Biochemist: What is the target, and how does the starting antibody Fv sit on it? Here are the sequences.

Target: MWQGATSVNTYPPTKIDCGKACAARCVLSKRPNLCNRACGTCCGRCNCVPPGTSGNYESCDCYAQMTTRGNQKKCP

Starting design: VH: EVQLVESGGGLVQPGGSLRLSCAASGFTLDDYEMHWVRQAPGKGLEWVAYIWDDGTLISYADSVKGRFTISADTSKNTAYLQMNSLRAEDTAVYYCARILWDGDDDIQTNYWGQGTLVTVSS VL: DIQMTQSPSSLSASVGDRVTITCRASQSVLSLLAWYQQKPGKAPKLLIYSASSLQSGVPSRFSGSGSGTDFTLTISSLQPEDFATYYCQQEFSPPYTFGQGTKVEIK

The two are predicted to dock like this:
């Protein structure tokens, strides 16, 4: 059976649930509101959040590349 | 003492341009957010734009995308809003605001300027 | 974009009344919701951040509650200086949208 042409570029990627993803990412944070705010801002821009509560930045390059002027990561 | 002072408002014709300034004192632009919020006469508050860390993250309301540009000059501790292709519906008092999350706890403070009036009218 | 809907749009109340204002988000903002008070000719003043945290210097008669999509600002005993317009704002994801406002007037 023919599968349709690759149409990945005809629609934007499915928008992830940033509330759910950020809540999971920030669940161990000592400052959960600050964590969720930064995560929400980064998720809104990148439409992705790395899995787990830390690390795994290679799964979301946009999220990983956001740094402050001092090269500190902006996204938790 | 943190202070924010807006300037640059005034009367401008539709299609014109205006640059607003928000001069900040009493803090350094480190982990700070600078926002523009506007309020049309007799109407509610409308978030317009923000800038983090002199341009690391910038976002705009849909109503102003492509026409307004937010920027910051950290050496002058000042944020700017360049407004081009102005329309009558851009008439508002424009506030700048700074949001700070204090480092040890989830404590937020924010500061607002007094506002500067922009009138877009023939 | 996350839409914020306040209810009611306006209300009349007497000094001493308990006042409740609600704010509903079109999708979850977790607990990242602020409440502002604004008097005519003045900049907005932050009352509550993170849904329920009282800003320093704000009287304890103000309180906030809720999470996810449904939030409430309560004034336990309205005072003369509380006649103002109140706005909620979600703080989770840009654009950081405001509710349309609730005007509280003296009866």
């Amino acid at each position: 059976m023919w599968q349709g042409a690759t149409s990945v570029n005809t629609y934007p990627p499915t928008k992830i649930d940033c509330g759910k993803a950020c809540a999971a990412r920030c669940v161990l944070s000592k400052r959960p509101n600050l964590c969720n705010r930064a995560c929400g801002t980064c998720c809104g821009r990148c439409n992705c959040v790395p899995p787990g509560t830390s690390g795994n930045y290679e799964s979301c390059d946009c999220y990983a590349q956001m740094t402050t002027r001092g090269n500190q990561k902006k996204c938790p | 003492e943190v202070q924010l002072v807006e300037s640059g408002g005034g009367l401008v014709q539709p299609g014109g341009s205006l640059r607003l300034s928000c001069a900040a004192s009493g803090f350094t632009l480190d982990d700070y957010e600078m926002h523009w919020v506007r309020q049309a006469p007799g109407k509610g508050l409308e978030w317009v734009a923000y800038i983090w860390d002199d341009g690391t993250l910038i976002s705009y309301a849909d109503s102003v995308k492509g026409r307004f540009t937010i920027s910051a000059d950290t050496s002058k501790n000042t944020a700017y809003l360049q407004m081009n292709s102005l329309r009558a519906e851009d008439t508002a008092v424009y506030y700048c605001a700074r949001i700070l999350w204090d480092g040890d706890d989830d404590i937020q403070t924010n500061y607002w300027g007094q506002g500067t009036l922009v009138t877009v009218s023939s | 974009d996350i839409q914020m809907t306040q209810s009611p749009s306006s209300l009349s109340a007497s000094v001493g009344d308990r006042v409740t204002i609600t704010c509903r988000a079109s999708q979850s903002v977790l607990s990242l919701l602020a409440w502002y008070q604004q008097k005519p000719g003045k900049a907005p003043k932050l009352l509550i951040y993170s849904a329920s945290s009282l800003q320093s210097g704000v009287p304890s008669r103000f309180s906030g509650s809720g999470s996810g999509t449904d939030f409430t600002l309560t004034i336990s005993s309205l005072q003369p200086e509380d006649f103002a317009t109140y706005y909620c704002q979600q703080e989770f994801s840009p654009p950081y949208t405001f509710g349309q406002g609730t005007k509280v007037e003296i009866k």

Structural biologist: The target is snakin-2 isoform X2, from Pentapetalae. Every structure is computed, so each effect on binding is a prediction, not a measurement. Numbering runs sequentially along each chain; H: and L: mark the binder's heavy and light chains, and target residues have no prefix.

The light chain lies across the target's helices, with L:Phe92 against Cys18, Gly19, Cys22, Asn36 and Gly40. H:Glu33 forms a salt bridge with Arg37, CDR-H3 meets the stretch from Arg31 to Leu34, and CDR-H2 reaches the loop bearing Thr68, Arg69 and Lys74. This is our baseline until a mutant outranks it.

Biochemist: What happens with H:Asp31Gln + L:Leu30Arg?

Structural biologist: It ranks lower. In CDR-L1, the arginine keeps leucine's contacts with Gly19 and Asn36, reaches Ala23 and adds a hydrogen bond to Asn36. The CDR-H1 glutamine loses a faint touch on Thr68, and L:Ser50 leaves Asn33. With other bonds gained elsewhere, the contacts don't readily explain the drop.

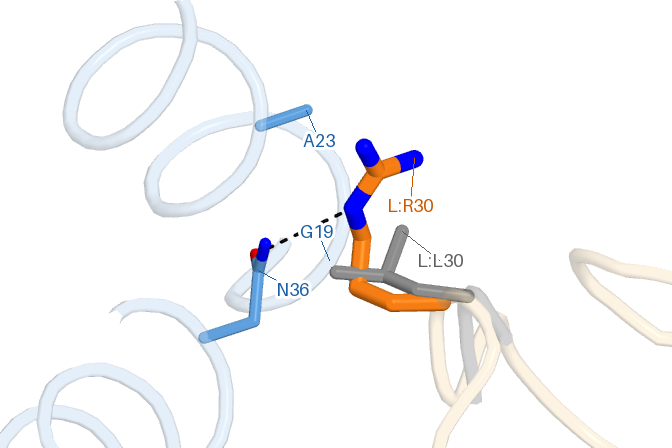
L:Leu30Arg beside Gly19, Ala23 and Asn36, with the old side chain gray, the new one orange and target residues blue. The close-ups each come from a single predicted structure, whose polar contacts are dashed; a bond that most other predictions lack is treated as absent in the text.

Biochemist: And H:Asp104Gly + L:Phe92Trp?

Structural biologist: Predicted affinity is far lower, and the complex cannot be modelled reliably. H:Asp104 only grazes Arg31 in the baseline, whereas L:Phe92, in CDR-L3, nestles against the helices. Tryptophan may be too bulky there, though glycine could also loosen CDR-H3.

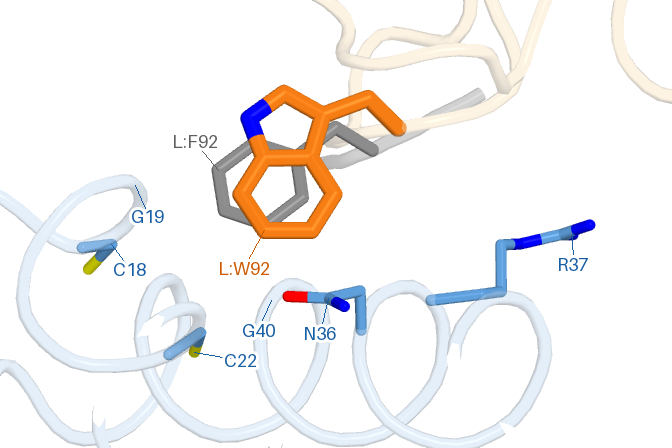
L:Phe92Trp among Cys18, Gly19, Cys22, Asn36, Arg37 and Gly40.

Biochemist: How about H:Thr56Val + L:Phe92Asp?

Structural biologist: This mutant ranks far lower, with no trustworthy placement. Valine lacks the hydroxyl that lets H:Thr56 bond to the Thr67 backbone, and aspartate puts a charge where an aromatic ring rests. Either could be costly.

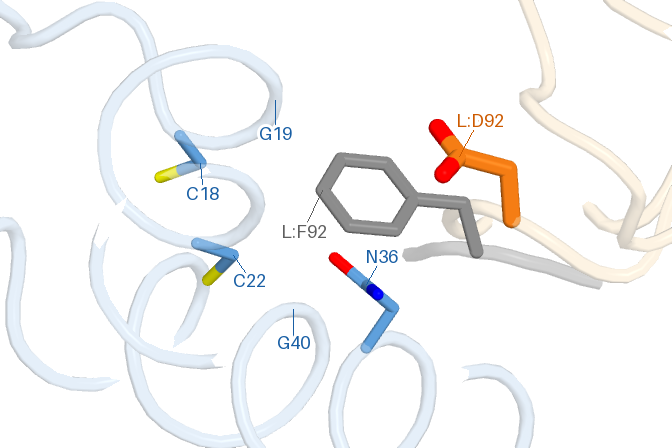
L:Phe92Asp with Cys18, Gly19, Cys22, Asn36 and Gly40.

Biochemist: What does H:Asp106Leu + L:Leu32Tyr do?

Structural biologist: It is predicted to impair binding severely, and its new contacts are uncertain. In the baseline, H:Asp106 in CDR-H3 hydrogen-bonds to Asn33 and to the backbone of Asn33 and Leu34, which a leucine side chain cannot do. L:Leu32 sits against Asn33, Asn36 and Arg37, where tyrosine may not fit.

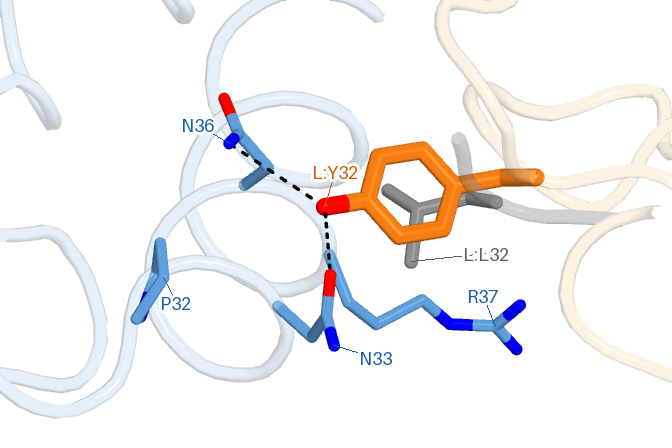
L:Leu32Tyr near Pro32, Asn33, Asn36 and Arg37.

Biochemist: Where does H:Trp101Asn + L:Ser31Arg land?

Structural biologist: It ranks lower. H:Trp101 covers Leu34 and Arg37, while asparagine offers just a backbone hydrogen bond to Arg37, and the H:Glu33 salt bridge disappears. L:Arg31 loses serine's light contact with Asn33. CDR-H3 gains contacts elsewhere, but I suspect they cannot repay the disruption around Arg37.

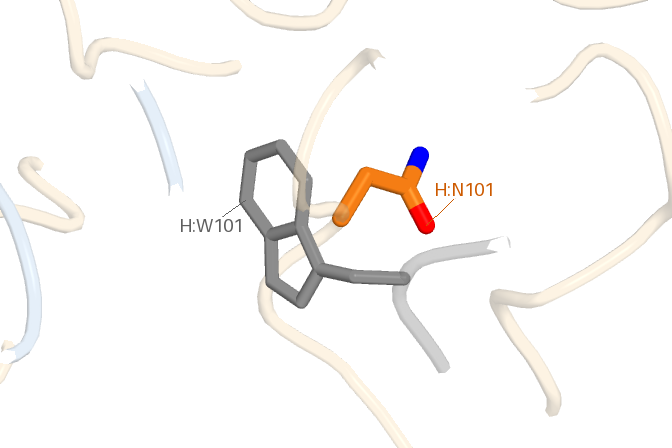
H:Trp101Asn, with the old binder overlaid on the new pose and no target residue near enough to draw.

Biochemist: And H:Leu29Ile + L:Ser93Asn?

Structural biologist: Predicted affinity is about the same, so the baseline stays. L:Ser93 skims Gly40 and Gly44, and asparagine makes a hydrogen bond to the Gly40 backbone. H:Ile29 gives up a marginal contact with Arg69. The new bond may merely replace one with water.

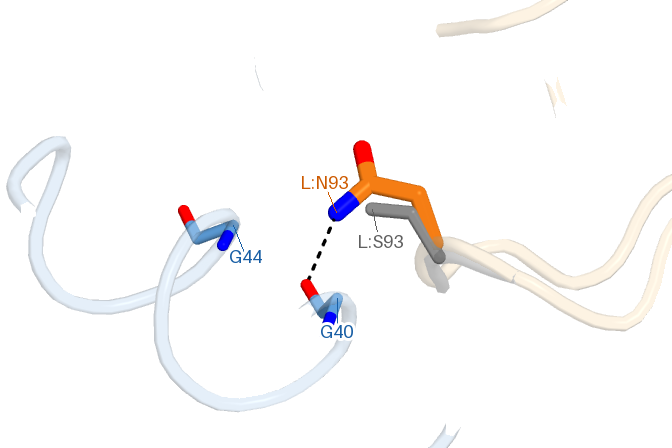
L:Ser93Asn beside Gly40 and Gly44.

Biochemist: What about H:Leu29Gln + H:Asp31Ile?

Structural biologist: It ranks roughly level and is not carried forward. The original CDR-H1 residues only brush Arg69 and Thr68, respectively, and neither replacement holds a contact. Both positions appear peripheral enough to tolerate quite different chemistry.

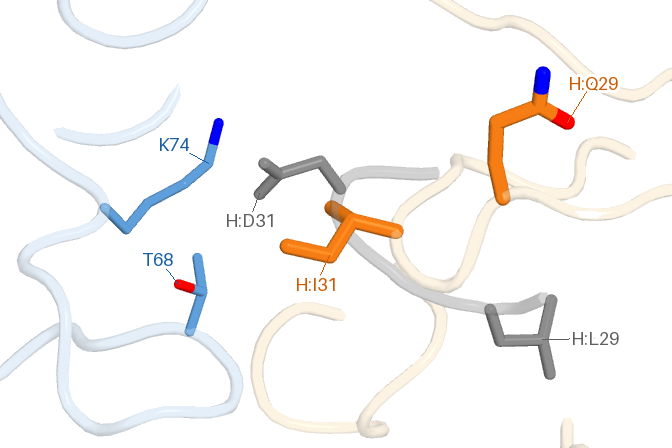
H:Leu29Gln + H:Asp31Ile, shown with Thr68 and Lys74.

Biochemist: How does H:Leu57Arg + L:Leu30Tyr fare?

Structural biologist: It is much less likely to bind, by the model, which finds no dependable arrangement. H:Leu57, in CDR-H2, lies against Arg45, Met66 and Lys74, so arginine there may be repelled. Tyrosine also adds bulk where L:Leu30 meets Gly19 and Asn36.

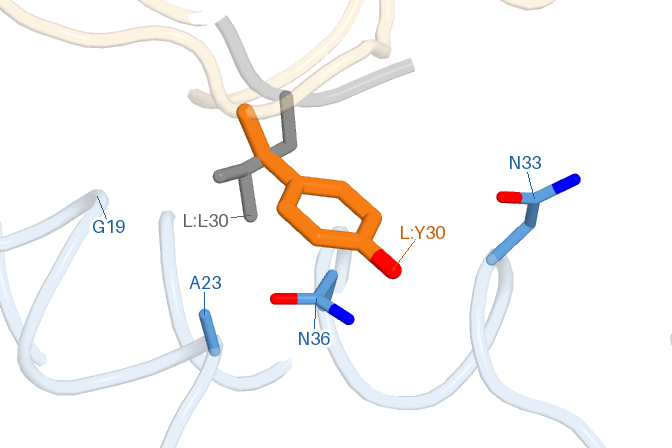
L:Leu30Tyr near Gly19, Ala23, Asn33 and Asn36.

Biochemist: And the neighbouring pair H:Asp105Pro + H:Asp106Val?

Structural biologist: Predicted affinity is lower. Proline loses only a glancing contact with Arg31, but valine forfeits the hydrogen bonds of H:Asp106 and scarcely reaches Leu34. Backbone NH groups exposed at the start of a helix suit a carboxylate, so losing that match is a plausible cause.

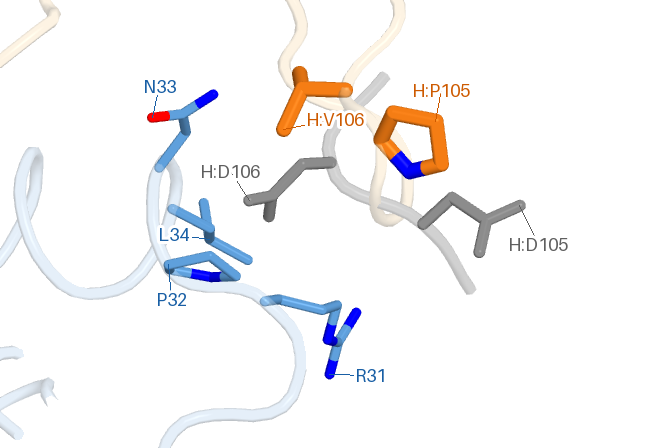
H:Asp105Pro + H:Asp106Val beside Arg31, Pro32, Asn33 and Leu34.

Biochemist: What comes of H:Leu29Val + L:Phe92Ile?

Structural biologist: It ranks lower. L:Ile92 makes a main-chain hydrogen bond with the Thr41 backbone but loses the ring's broad contact with the helices. H:Val29 drops the faint Arg69 contact. Since other mutants tolerate changes at H:Leu29, the missing ring is the likelier cause.

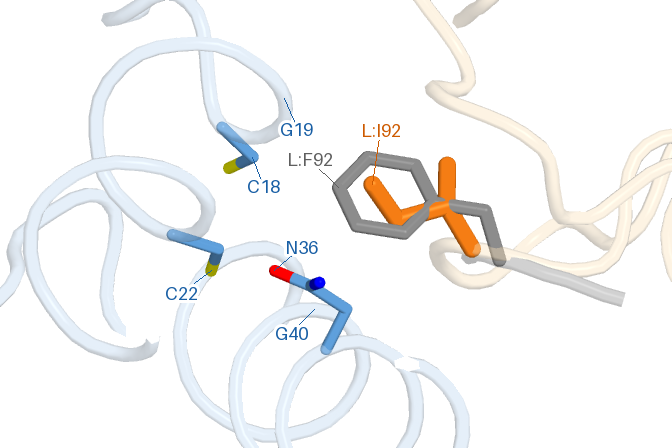
L:Phe92Ile with Cys18, Gly19, Cys22, Asn36 and Gly40.

Biochemist: How about L:Ser50Lys + L:Ser93Arg?

Structural biologist: That pair is predicted to impair binding greatly. The CDR-L2 lysine still meets Asn33, and the arginine rests on Cys18 and Gly40, where serine hardly engages, so contacts alone don't explain it. Adding positive charge opposite a surface rich in arginine may be the trouble.

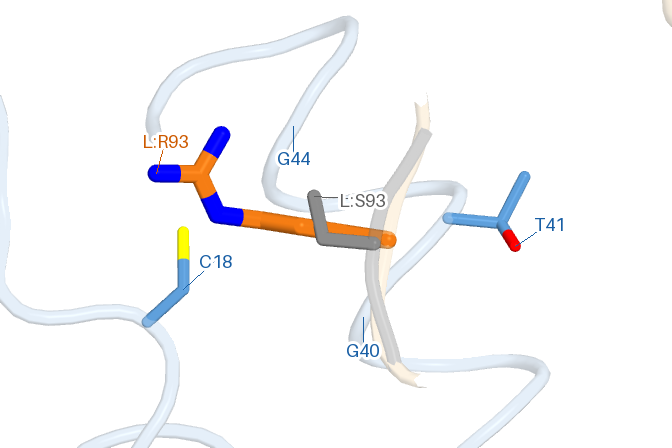
L:Ser93Arg near Cys18, Gly40, Thr41 and Gly44.

Biochemist: And H:Glu33Trp + L:Phe92Leu?

Structural biologist: It ranks far lower, and its docking is unresolved. Tryptophan cannot reproduce the salt bridge from CDR-H1 to Arg37, and leucine lacks phenylalanine's flat face. I can't separate their effects.

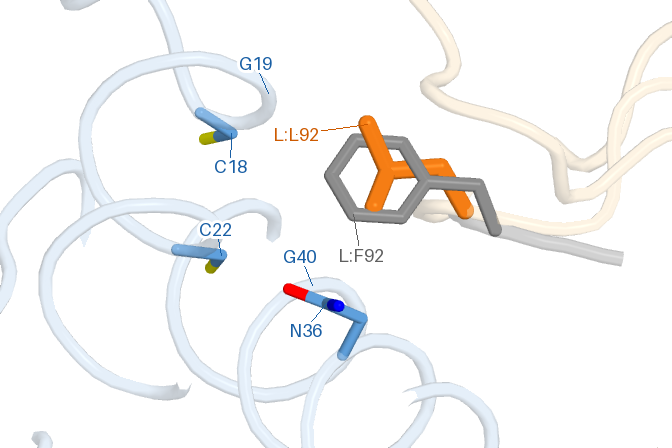
L:Phe92Leu among Cys18, Gly19, Cys22, Asn36 and Gly40.

Biochemist: What does H:Leu57Arg + L:Leu32Glu give?

Structural biologist: A much lower predicted affinity, without a reliable structure. Arginine again replaces a leucine near Arg45 and Lys74. Glutamate might seem a partner for Arg37, but burying a charge in the snug site of L:Leu32 could cost more than it returns.

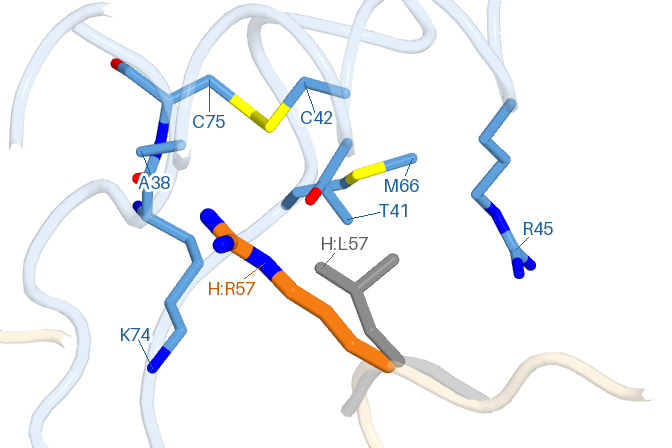
H:Leu57Arg overlaid on the baseline pose, with nearby residues including Arg45, Met66 and Lys74.

Biochemist: And L:Leu32Arg + L:Phe92Trp?

Structural biologist: By the model, it is far less likely to bind, and no convincing complex emerges. Both original side chains touch Asn36, so enlarging them may crowd that helix, while the arginine would also bring like charge toward Arg37.

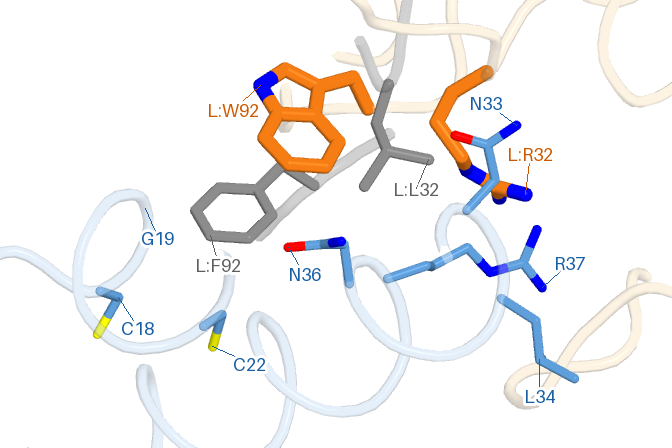
L:Leu32Arg + L:Phe92Trp with residues including Cys18, Cys22, Asn33, Asn36 and Arg37.

Biochemist: What about L:Glu91Gln + L:Phe92Val?

Structural biologist: This mutant ranks far lower, with a pose too uncertain to read. L:Glu91 bonds to Arg37 through its backbone, which glutamine could also do. Valine seems too small to cover phenylalanine's patch, making it my stronger suspect.

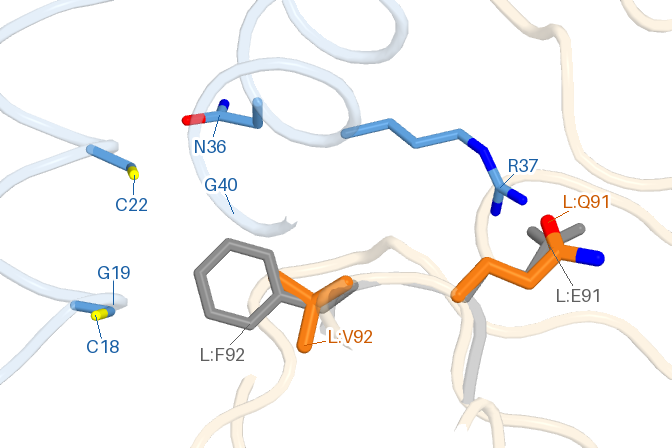
L:Glu91Gln + L:Phe92Val overlaid on the baseline pose, with Cys18, Gly19, Cys22, Asn36, Arg37 and Gly40.

Biochemist: How does H:Glu33Ser + H:Gly103Tyr do?

Structural biologist: It is predicted to impair binding sharply, leaving the geometry in doubt. Serine cannot form the Arg37 salt bridge. H:Gly103 makes a backbone hydrogen bond to Arg31, and a large side chain might distort that part of CDR-H3.

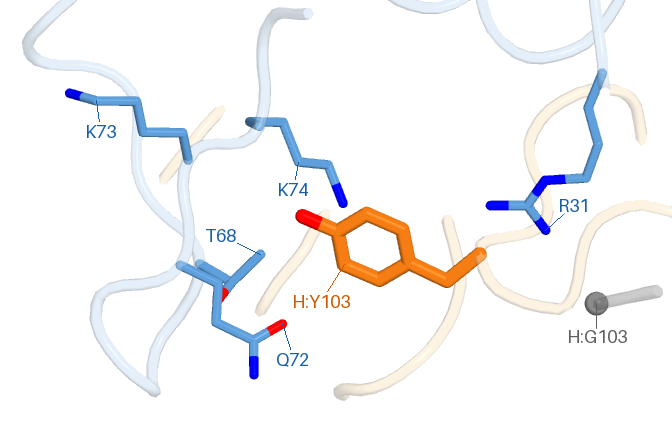
H:Gly103Tyr overlaid on the baseline pose, with Arg31, Thr68, Gln72, Lys73 and Lys74.

Biochemist: And L:Glu91Gln + L:Tyr96Phe?

Structural biologist: It ranks higher and becomes the baseline. Within CDR-L3, glutamine keeps the backbone bond to Arg37, and phenylalanine stays against Arg37 while losing tyrosine's hydrogen bond to Thr41. L:Ser93 settles onto Gly40 and H:Thr56 trades its Thr67 bond for contact with Thr68, though H:Trp101 leaves Arg37 and L:Ser50 leaves Asn33. These exchanges give no clear explanation. Perhaps the loop is easier to bury without a charge and a hydroxyl, but neither mutation is tested alone.

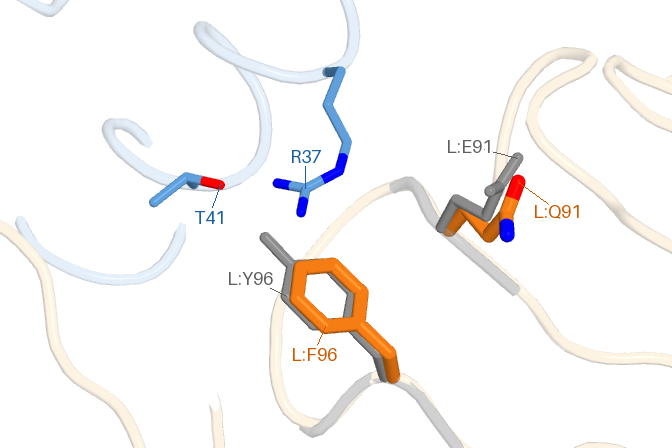
L:Glu91Gln + L:Tyr96Phe beside Arg37 and Thr41.

Biochemist: On that baseline, what does H:Trp52Asp + H:Asp104Glu do?

Structural biologist: Predicted affinity is higher, and both mutations are kept. H:Trp52 leans on Ala38 and Lys74, whereas aspartate forms a salt bridge with Lys74. Nearby H:Asp54 now also pairs with Lys74 and hydrogen-bonds with Arg69. H:Glu104 only grazes Arg31, much as aspartate does, while H:Thr56 loses Thr68 and L:Gln91 loses its Arg37 bond. Better charge matching in CDR-H2 is the likely reason, although the gain belongs to the pair.

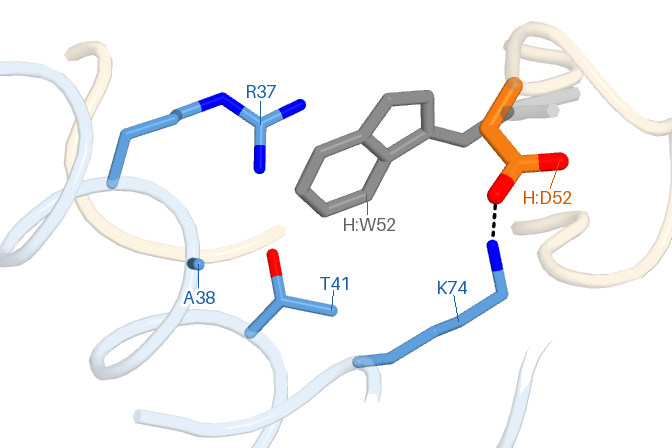
H:Trp52Asp with Arg37, Ala38, Thr41 and Lys74.

Biochemist: Which design is best overall?

Structural biologist: The one carrying H:Trp52Asp + H:Asp104Glu + L:Glu91Gln + L:Tyr96Phe. It ranks far higher than the start, and its interface is predicted with confidence.

Final design: VH: EVQLVESGGGLVQPGGSLRLSCAASGFTLDDYEMHWVRQAPGKGLEWVAYIDDDGTLISYADSVKGRFTISADTSKNTAYLQMNSLRAEDTAVYYCARILWDGEDDIQTNYWGQGTLVTVSS VL: DIQMTQSPSSLSASVGDRVTITCRASQSVLSLLAWYQQKPGKAPKLLIYSASSLQSGVPSRFSGSGSGTDFTLTISSLQPEDFATYYCQQQFSPPFTFGQGTKVEIK

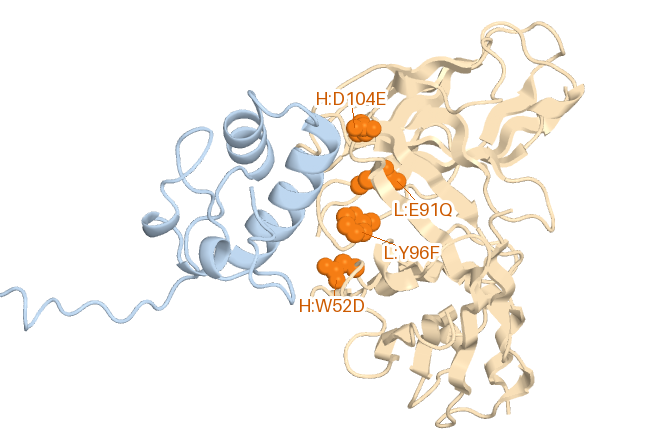
The whole final complex, with the target pale blue, the binder pale orange and side chains that differ from the start as orange spheres.

Biochemist: So what does this target want from a binder?

Structural biologist: The predictions favor carboxylates with specific partners: H:Glu33 at Arg37, H:Asp52 and H:Asp54 at Lys74, and H:Asp106 at the backbone of Asn33 and Leu34. They also favor well-fitted nonpolar side chains: L:Phe92 over the patch around Gly19 and Gly40, L:Leu32 and H:Trp101 against Asn33 and Arg37, L:Phe96 on Arg37 together with a neutral L:Gln91, and H:Leu57 against Met66 and Lys74.

They argue against adding arginine or lysine around this basic surface, removing the acids H:Glu33 or H:Asp106, or replacing L:Phe92 or L:Leu32. Every mutant doing so ranks lower, though each carries a second mutation, so these single-position preferences remain inferences.